Engineer: The target is a phosphopantetheine-binding protein from Thermomonosporaceae: MRPIPAQADSGDISFDIEVLRGEIAQVLDVTSGEIEDDANLVTLGLDSVKMMAMSARLRRYGVRLRFAHMVEQPTVAGWWRLTSGA

The starting antibody Fv, numbered sequentially along each chain, is: VH: EVQLLESGPELVRLGASVKVSCKASGYTSTSYKMYWVKQSHGKSLEWIGYIRASSDYTSYNQKFKGKATLTVDKSSSTAFMHLNSLTSEDSAVYYCARYYLDSETGKLKYYWGQGTSVTVSS VL: DIVMTQAAPSVPVTPGESVSISCRSSKSVVSSNGNTFLYWFLQRPGQSPQLLIYRASNRESGVPDRFSGSGSGTAFTLRISKVEAEDVGVYYCMQNLESPQTFGGGTKLDVK

Analyst: All structures and effects here come from computation, not experiment.

Engineer: What happens with heavy p.Tyr100Arg + light p.Tyr39Arg?

Analyst: Predicted affinity falls sharply. Heavy Tyr100, in CDR-H3, rests against target Glu36, while light Tyr39 only grazes target Thr31 and Glu34. Arginines might seem suited to these acids, but the pair leaves no reliable binding pose.

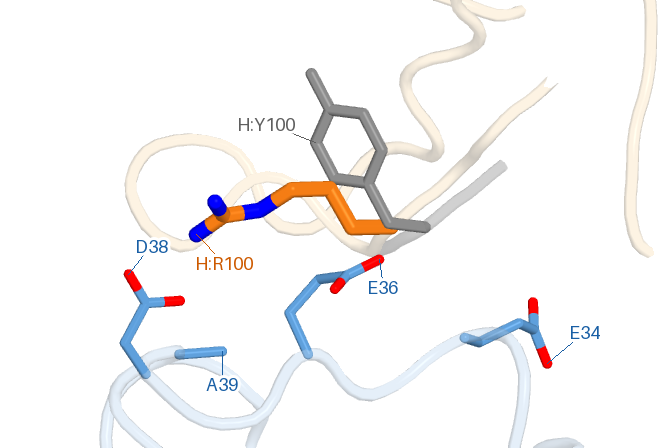
Heavy p.Tyr100Arg near target Glu34 and Glu36, with the old side chain gray, the new one orange and target residues blue. Throughout, dashed lines are the polar contacts of just the one model drawn; the text counts only contacts that most of the models share.

Engineer: And light p.Phe37Trp, in CDR-L1?

Analyst: Computed binding goes far down. The phenylalanine lies against Val30 and Thr31 in a target loop. With tryptophan the complex cannot be placed confidently, perhaps because the larger ring lacks room.

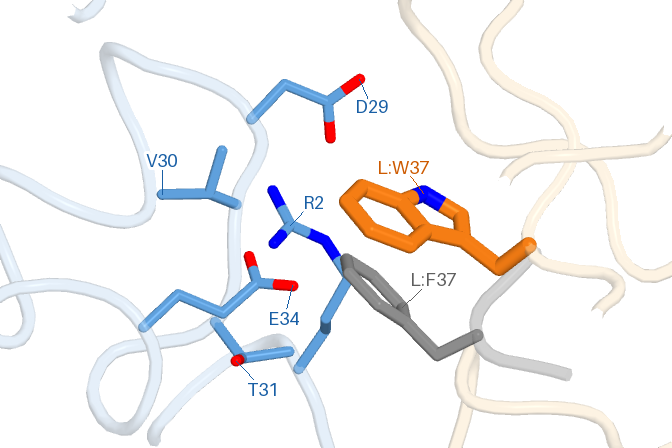
Light p.Phe37Trp beside target Asp29, Val30 and Thr31.

Engineer: What about heavy p.Tyr99Arg + p.Tyr100Phe?

Analyst: That is expected to hurt badly. These CDR-H3 tyrosines cover target Gly33, Glu34 and Glu36. No dependable pose remains, so the added charge and the lost hydroxyl cannot be judged separately.

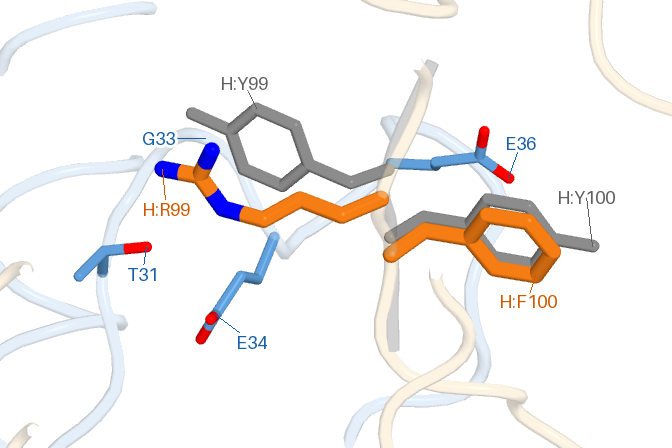
Heavy p.Tyr99Arg + p.Tyr100Phe with target Gly33, Glu34 and Glu36.

Engineer: How does heavy p.Leu101Arg + light p.Phe37Val fare?

Analyst: Predicted affinity falls steeply. Heavy Leu101, in CDR-H3, nestles against target Val30, Glu34 and Leu44, with a backbone-to-backbone hydrogen bond to Glu34. Charging it while shrinking light Phe37 plausibly spoils the hydrophobic packing around target Val30, though the resulting pose is too uncertain to tell.

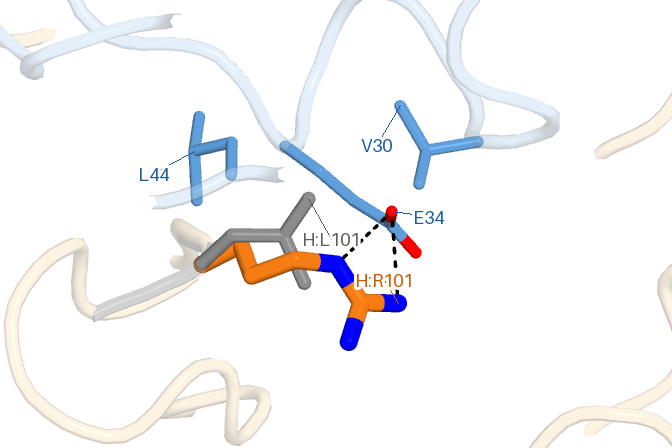
Heavy p.Leu101Arg among target Val30, Glu34 and Leu44.

Engineer: And heavy p.Lys33Ala + light p.Ser32Asn?

Analyst: Computed binding goes up greatly, making this design the current lead. Heavy Lys33, in CDR-H1, forms a salt bridge with target Glu18 but sits near the positive target Arg21. Alanine removes both interactions. Heavy Arg52 loses its bridge to target Asp37, but now lies against target Arg21 and hydrogen-bonds to the target Ser32 backbone. Heavy Ser31 gains a bond to the target Asp37 backbone. Relief of repulsion may contribute, but the light replacement, without steady contact before or after, could matter too.

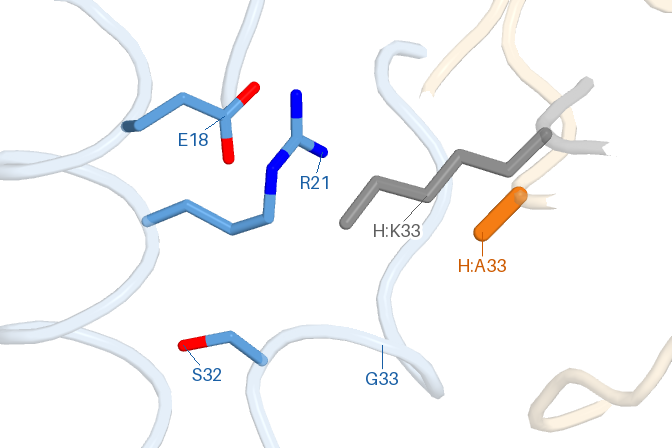
Heavy p.Lys33Ala near target Glu18, Arg21 and Gly33.

Engineer: What does heavy p.Leu101Ser + light p.Ser31Asn do?

Analyst: It is expected to hurt considerably. Heavy Ser101 adds a hydrogen bond to target Glu34 but loses the packing on it and on target Val30. Light position 31 keeps its bond to target Asp29, while light Asn35 loses two. The new polar contact seems a poor substitute for leucine's coverage.

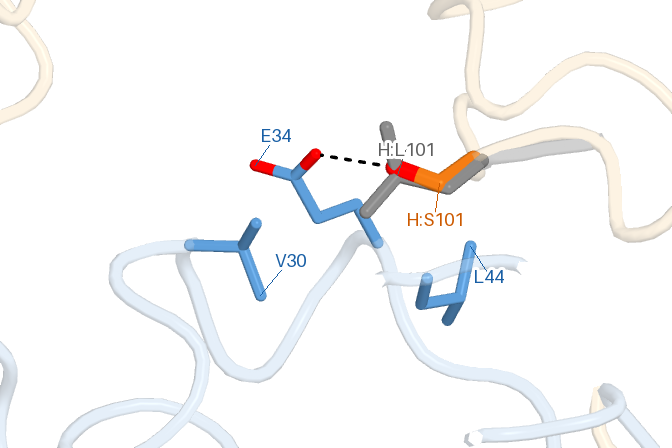
Heavy p.Leu101Ser with target Val30, Glu34 and Leu44.

Engineer: And heavy p.Leu101Phe + p.Gly106Met?

Analyst: Computed binding goes well down. Phenylalanine keeps the backbone bond and touches target Leu44, but no longer packs against target Val30 or Glu34. Methionine reaches target Thr43, which glycine only skims, while heavy Ser103 loses its bonds to target Asn40 and Thr43. The extra bulk may displace CDR-H3.

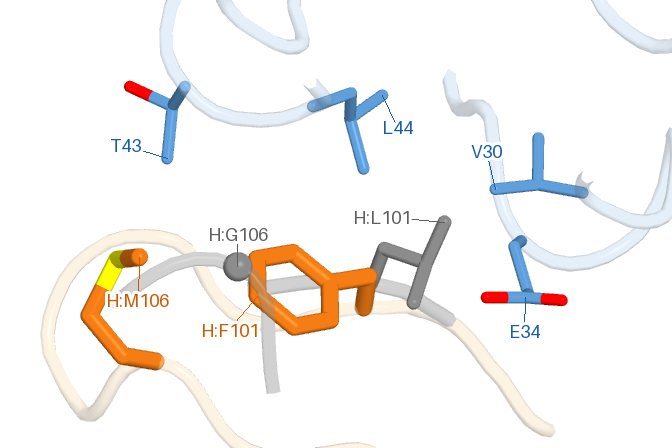
Heavy p.Leu101Phe + p.Gly106Met near target Val30, Thr43 and Leu44.

Engineer: What about heavy p.Tyr99Leu alone?

Analyst: Predicted affinity rises, and this becomes the current lead. Leucine packs against target Glu34 as tyrosine does. Elsewhere, heavy Tyr50 meets target Gly33 and heavy Ser29 hydrogen-bonds to target Glu36, suggesting that the smaller side chain lets the heavy chain settle closer.

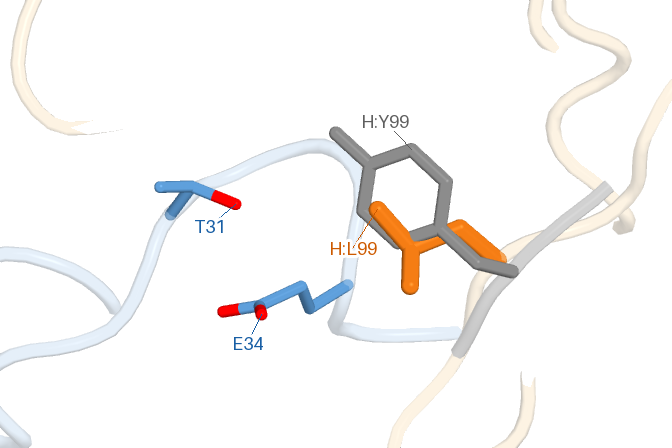
Heavy p.Tyr99Leu beside target Thr31 and Glu34.

Engineer: How about light p.Asn35Pro + p.Tyr39Leu?

Analyst: The pair is expected to hurt severely. Light Asn35, in CDR-L1, hydrogen-bonds to target Asp29 through both backbone and side chain. Proline, which has no hydrogen-bond donor, keeps only the packing. Light position 39 loses its faint contact with target Glu34, and light Arg55 its salt bridge to that residue.

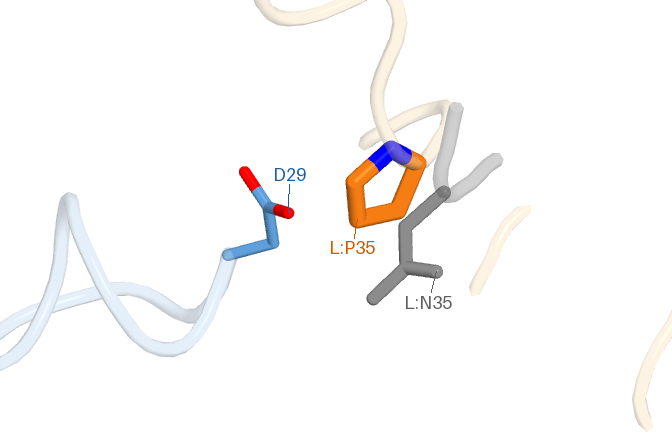
Light p.Asn35Pro next to target Asp29.

Engineer: And heavy p.Ser31Glu + p.Ser55Gly?

Analyst: Predicted affinity falls a long way. In CDR-H1, glutamate trades serine's bond to the target Asp37 backbone for a negative charge beside that acid. In CDR-H2, glycine gives up serine's hydrogen bond and packing with target Glu18. Either could be costly.

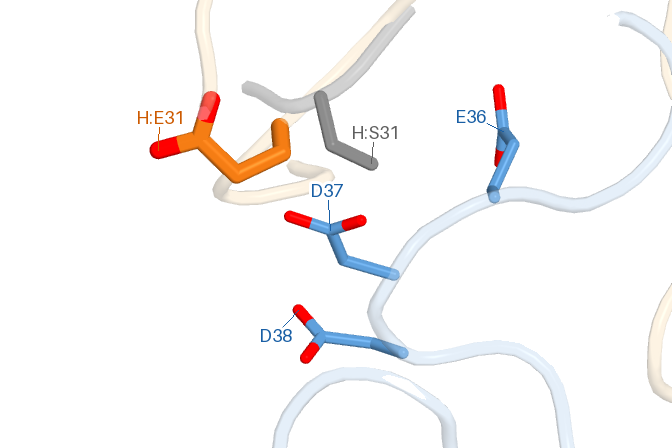
Heavy p.Ser31Glu near target Glu36, Asp37 and Asp38.

Engineer: What comes of heavy p.Leu99Tyr + light p.Ala56Val?

Analyst: Computed binding goes down. The restored tyrosine touches target Gly33 as well as Glu34, but heavy Tyr50 loses Gly33, and heavy Arg52 loses its bonds to the backbone of target Gly33 and Ile35. This fits the earlier preference for leucine, although light position 56, without steady contact either way, may contribute.

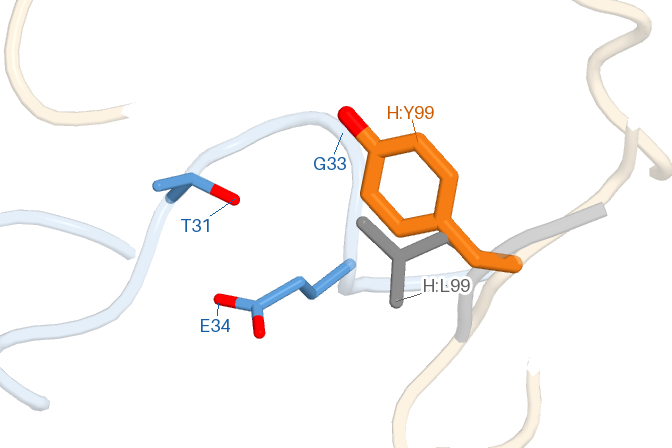
Heavy p.Leu99Tyr with target Thr31, Gly33 and Glu34.

Engineer: And heavy p.Tyr100Leu?

Analyst: Here predicted affinity falls sharply. Leucine still meets target Glu36, but heavy Tyr50 and Arg52 lose contacts with target Gly33. The tyrosine may help position the surrounding loops.

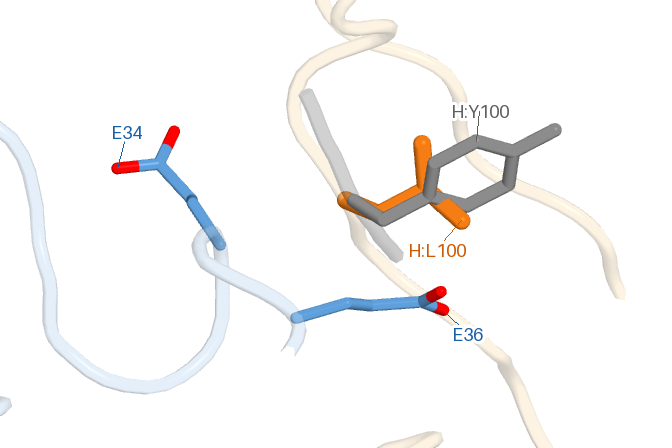
Heavy p.Tyr100Leu beside target Glu34 and Glu36.

Engineer: What about heavy p.Leu99Thr + p.Leu101Val?

Analyst: Computed binding goes down heavily. Threonine only brushes target Glu34, where leucine packs. Valine retains the backbone bond and target Leu44 contact, but loses packing with target Val30 and Glu34. Both side chains are probably too short.

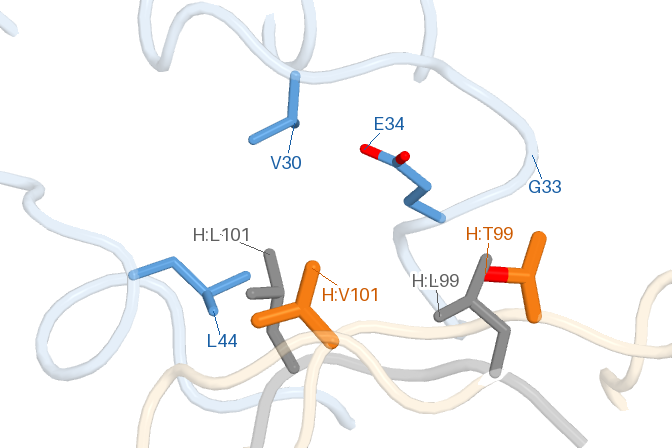
Heavy p.Leu99Thr + p.Leu101Val among target Val30, Glu34 and Leu44.

Engineer: How does heavy p.Ser55Leu + p.Gly106Lys do?

Analyst: It is expected to hurt greatly. Leucine touches target Ile17 but cannot supply serine's hydrogen bond to target Glu18, and lysine hardly reaches target Thr43. Heavy Ser29 and Ser31 also lose their bonds to target Glu36 and Asp37.

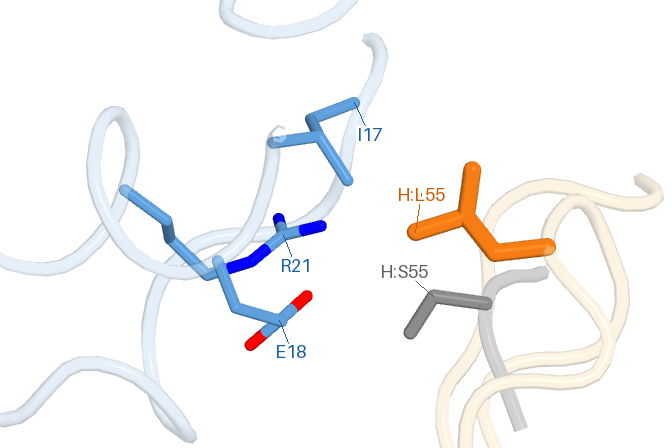
Heavy p.Ser55Leu near target Ile17, Glu18 and Arg21.

Engineer: And heavy p.Arg98Asn + light p.Glu60Tyr?

Analyst: Predicted affinity rises, so both join the current lead. Heavy Arg98, at the base of CDR-H3, has a salt bridge to target Glu36, whereas asparagine makes no lasting contact. Neither does light position 60, in CDR-L2, before or after. The contacts don't explain the gain, though removing an acid might suit this acidic surface.

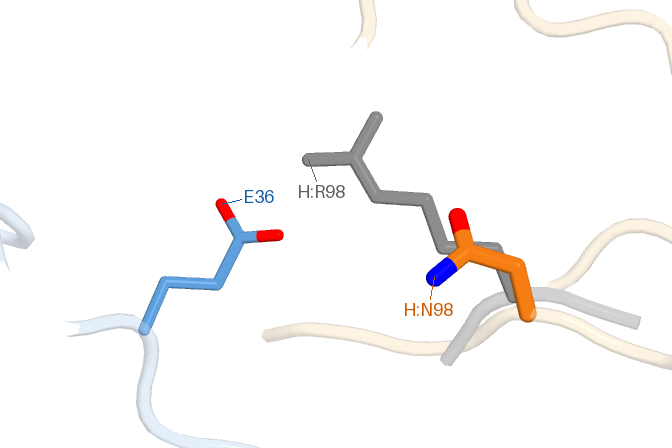
Heavy p.Arg98Asn with target Glu36.

Engineer: What does heavy p.Tyr57Leu change?

Analyst: Computed binding goes down. Both side chains lie against target Glu18 from CDR-H2, so the contacts offer no clear cause. The flat ring may simply cover it better.

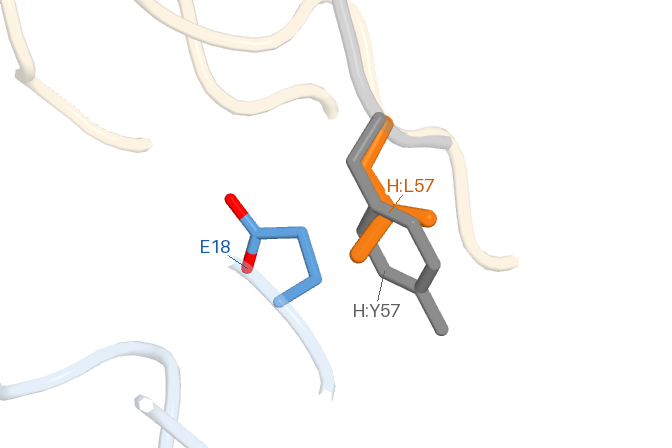
Heavy p.Tyr57Leu beside target Glu18.

Engineer: And heavy p.Ser31His + light p.Tyr39His?

Analyst: Predicted affinity falls markedly. Heavy His31 hydrogen-bonds to target Asp37 and Asp38 in place of serine's bond to the Asp37 backbone. Light His39 loses tyrosine's slight touch on target Glu34, and light Asn33 and Asn35 lose bonds to target Gln26 and Asp29. Those losses may outweigh the new bonds.

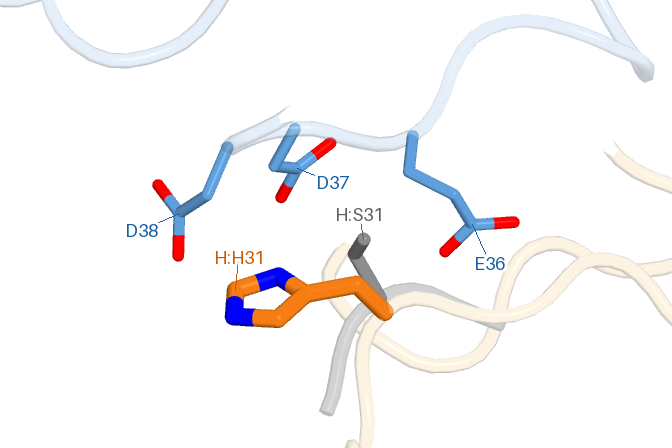
Heavy p.Ser31His near target Glu36, Asp37 and Asp38.

Engineer: Which design is best overall?

Analyst: The one with heavy p.Lys33Ala + p.Arg98Asn + p.Tyr99Leu and light p.Ser32Asn + p.Glu60Tyr. It has a confidently modelled interface and predicted affinity far above the start: VH: EVQLLESGPELVRLGASVKVSCKASGYTSTSYAMYWVKQSHGKSLEWIGYIRASSDYTSYNQKFKGKATLTVDKSSSTAFMHLNSLTSEDSAVYYCANLYLDSETGKLKYYWGQGTSVTVSS VL: DIVMTQAAPSVPVTPGESVSISCRSSKSVVSNNGNTFLYWFLQRPGQSPQLLIYRASNRYSGVPDRFSGSGSGTAFTLRISKVEAEDVGVYYCMQNLESPQTFGGGTKLDVK

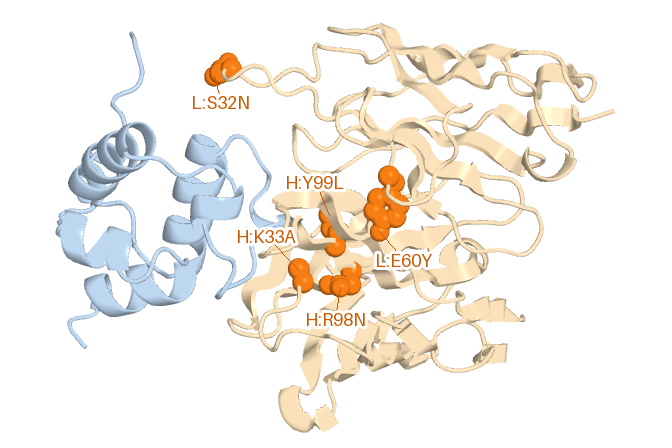
The final complex, with the target pale blue, the binder pale orange and side chains differing from the start as orange spheres.

Engineer: What does this target want from a binder?

Analyst: The predictions favor closely fitted packing surrounded by hydrogen bonds. At the center, they favor heavy Leu101 against target Val30, Glu34 and Leu44, light Phe37 against target Val30 and Thr31, leucine at heavy 99, and tyrosines at heavy 100 and 57 over target Glu36 and Glu18.

Around these, the best design keeps small polar residues: light Ser31 and Asn35 at target Asp29, heavy Ser31 and Ser54 at target Asp37, and heavy Ser55 at target Glu18. Heavy Arg52 bonds to the target backbone, and light Arg55 pairs with target Glu34.

The predictions argue against enlarging light Phe37, disrupting CDR-L1's bonds or placing an acid beside target Asp37, though the last two rest on paired replacements. Nor does this acidic surface simply reward positive charge: every design adding arginine or lysine fares worse, while the best has shed heavy Lys33 and Arg98.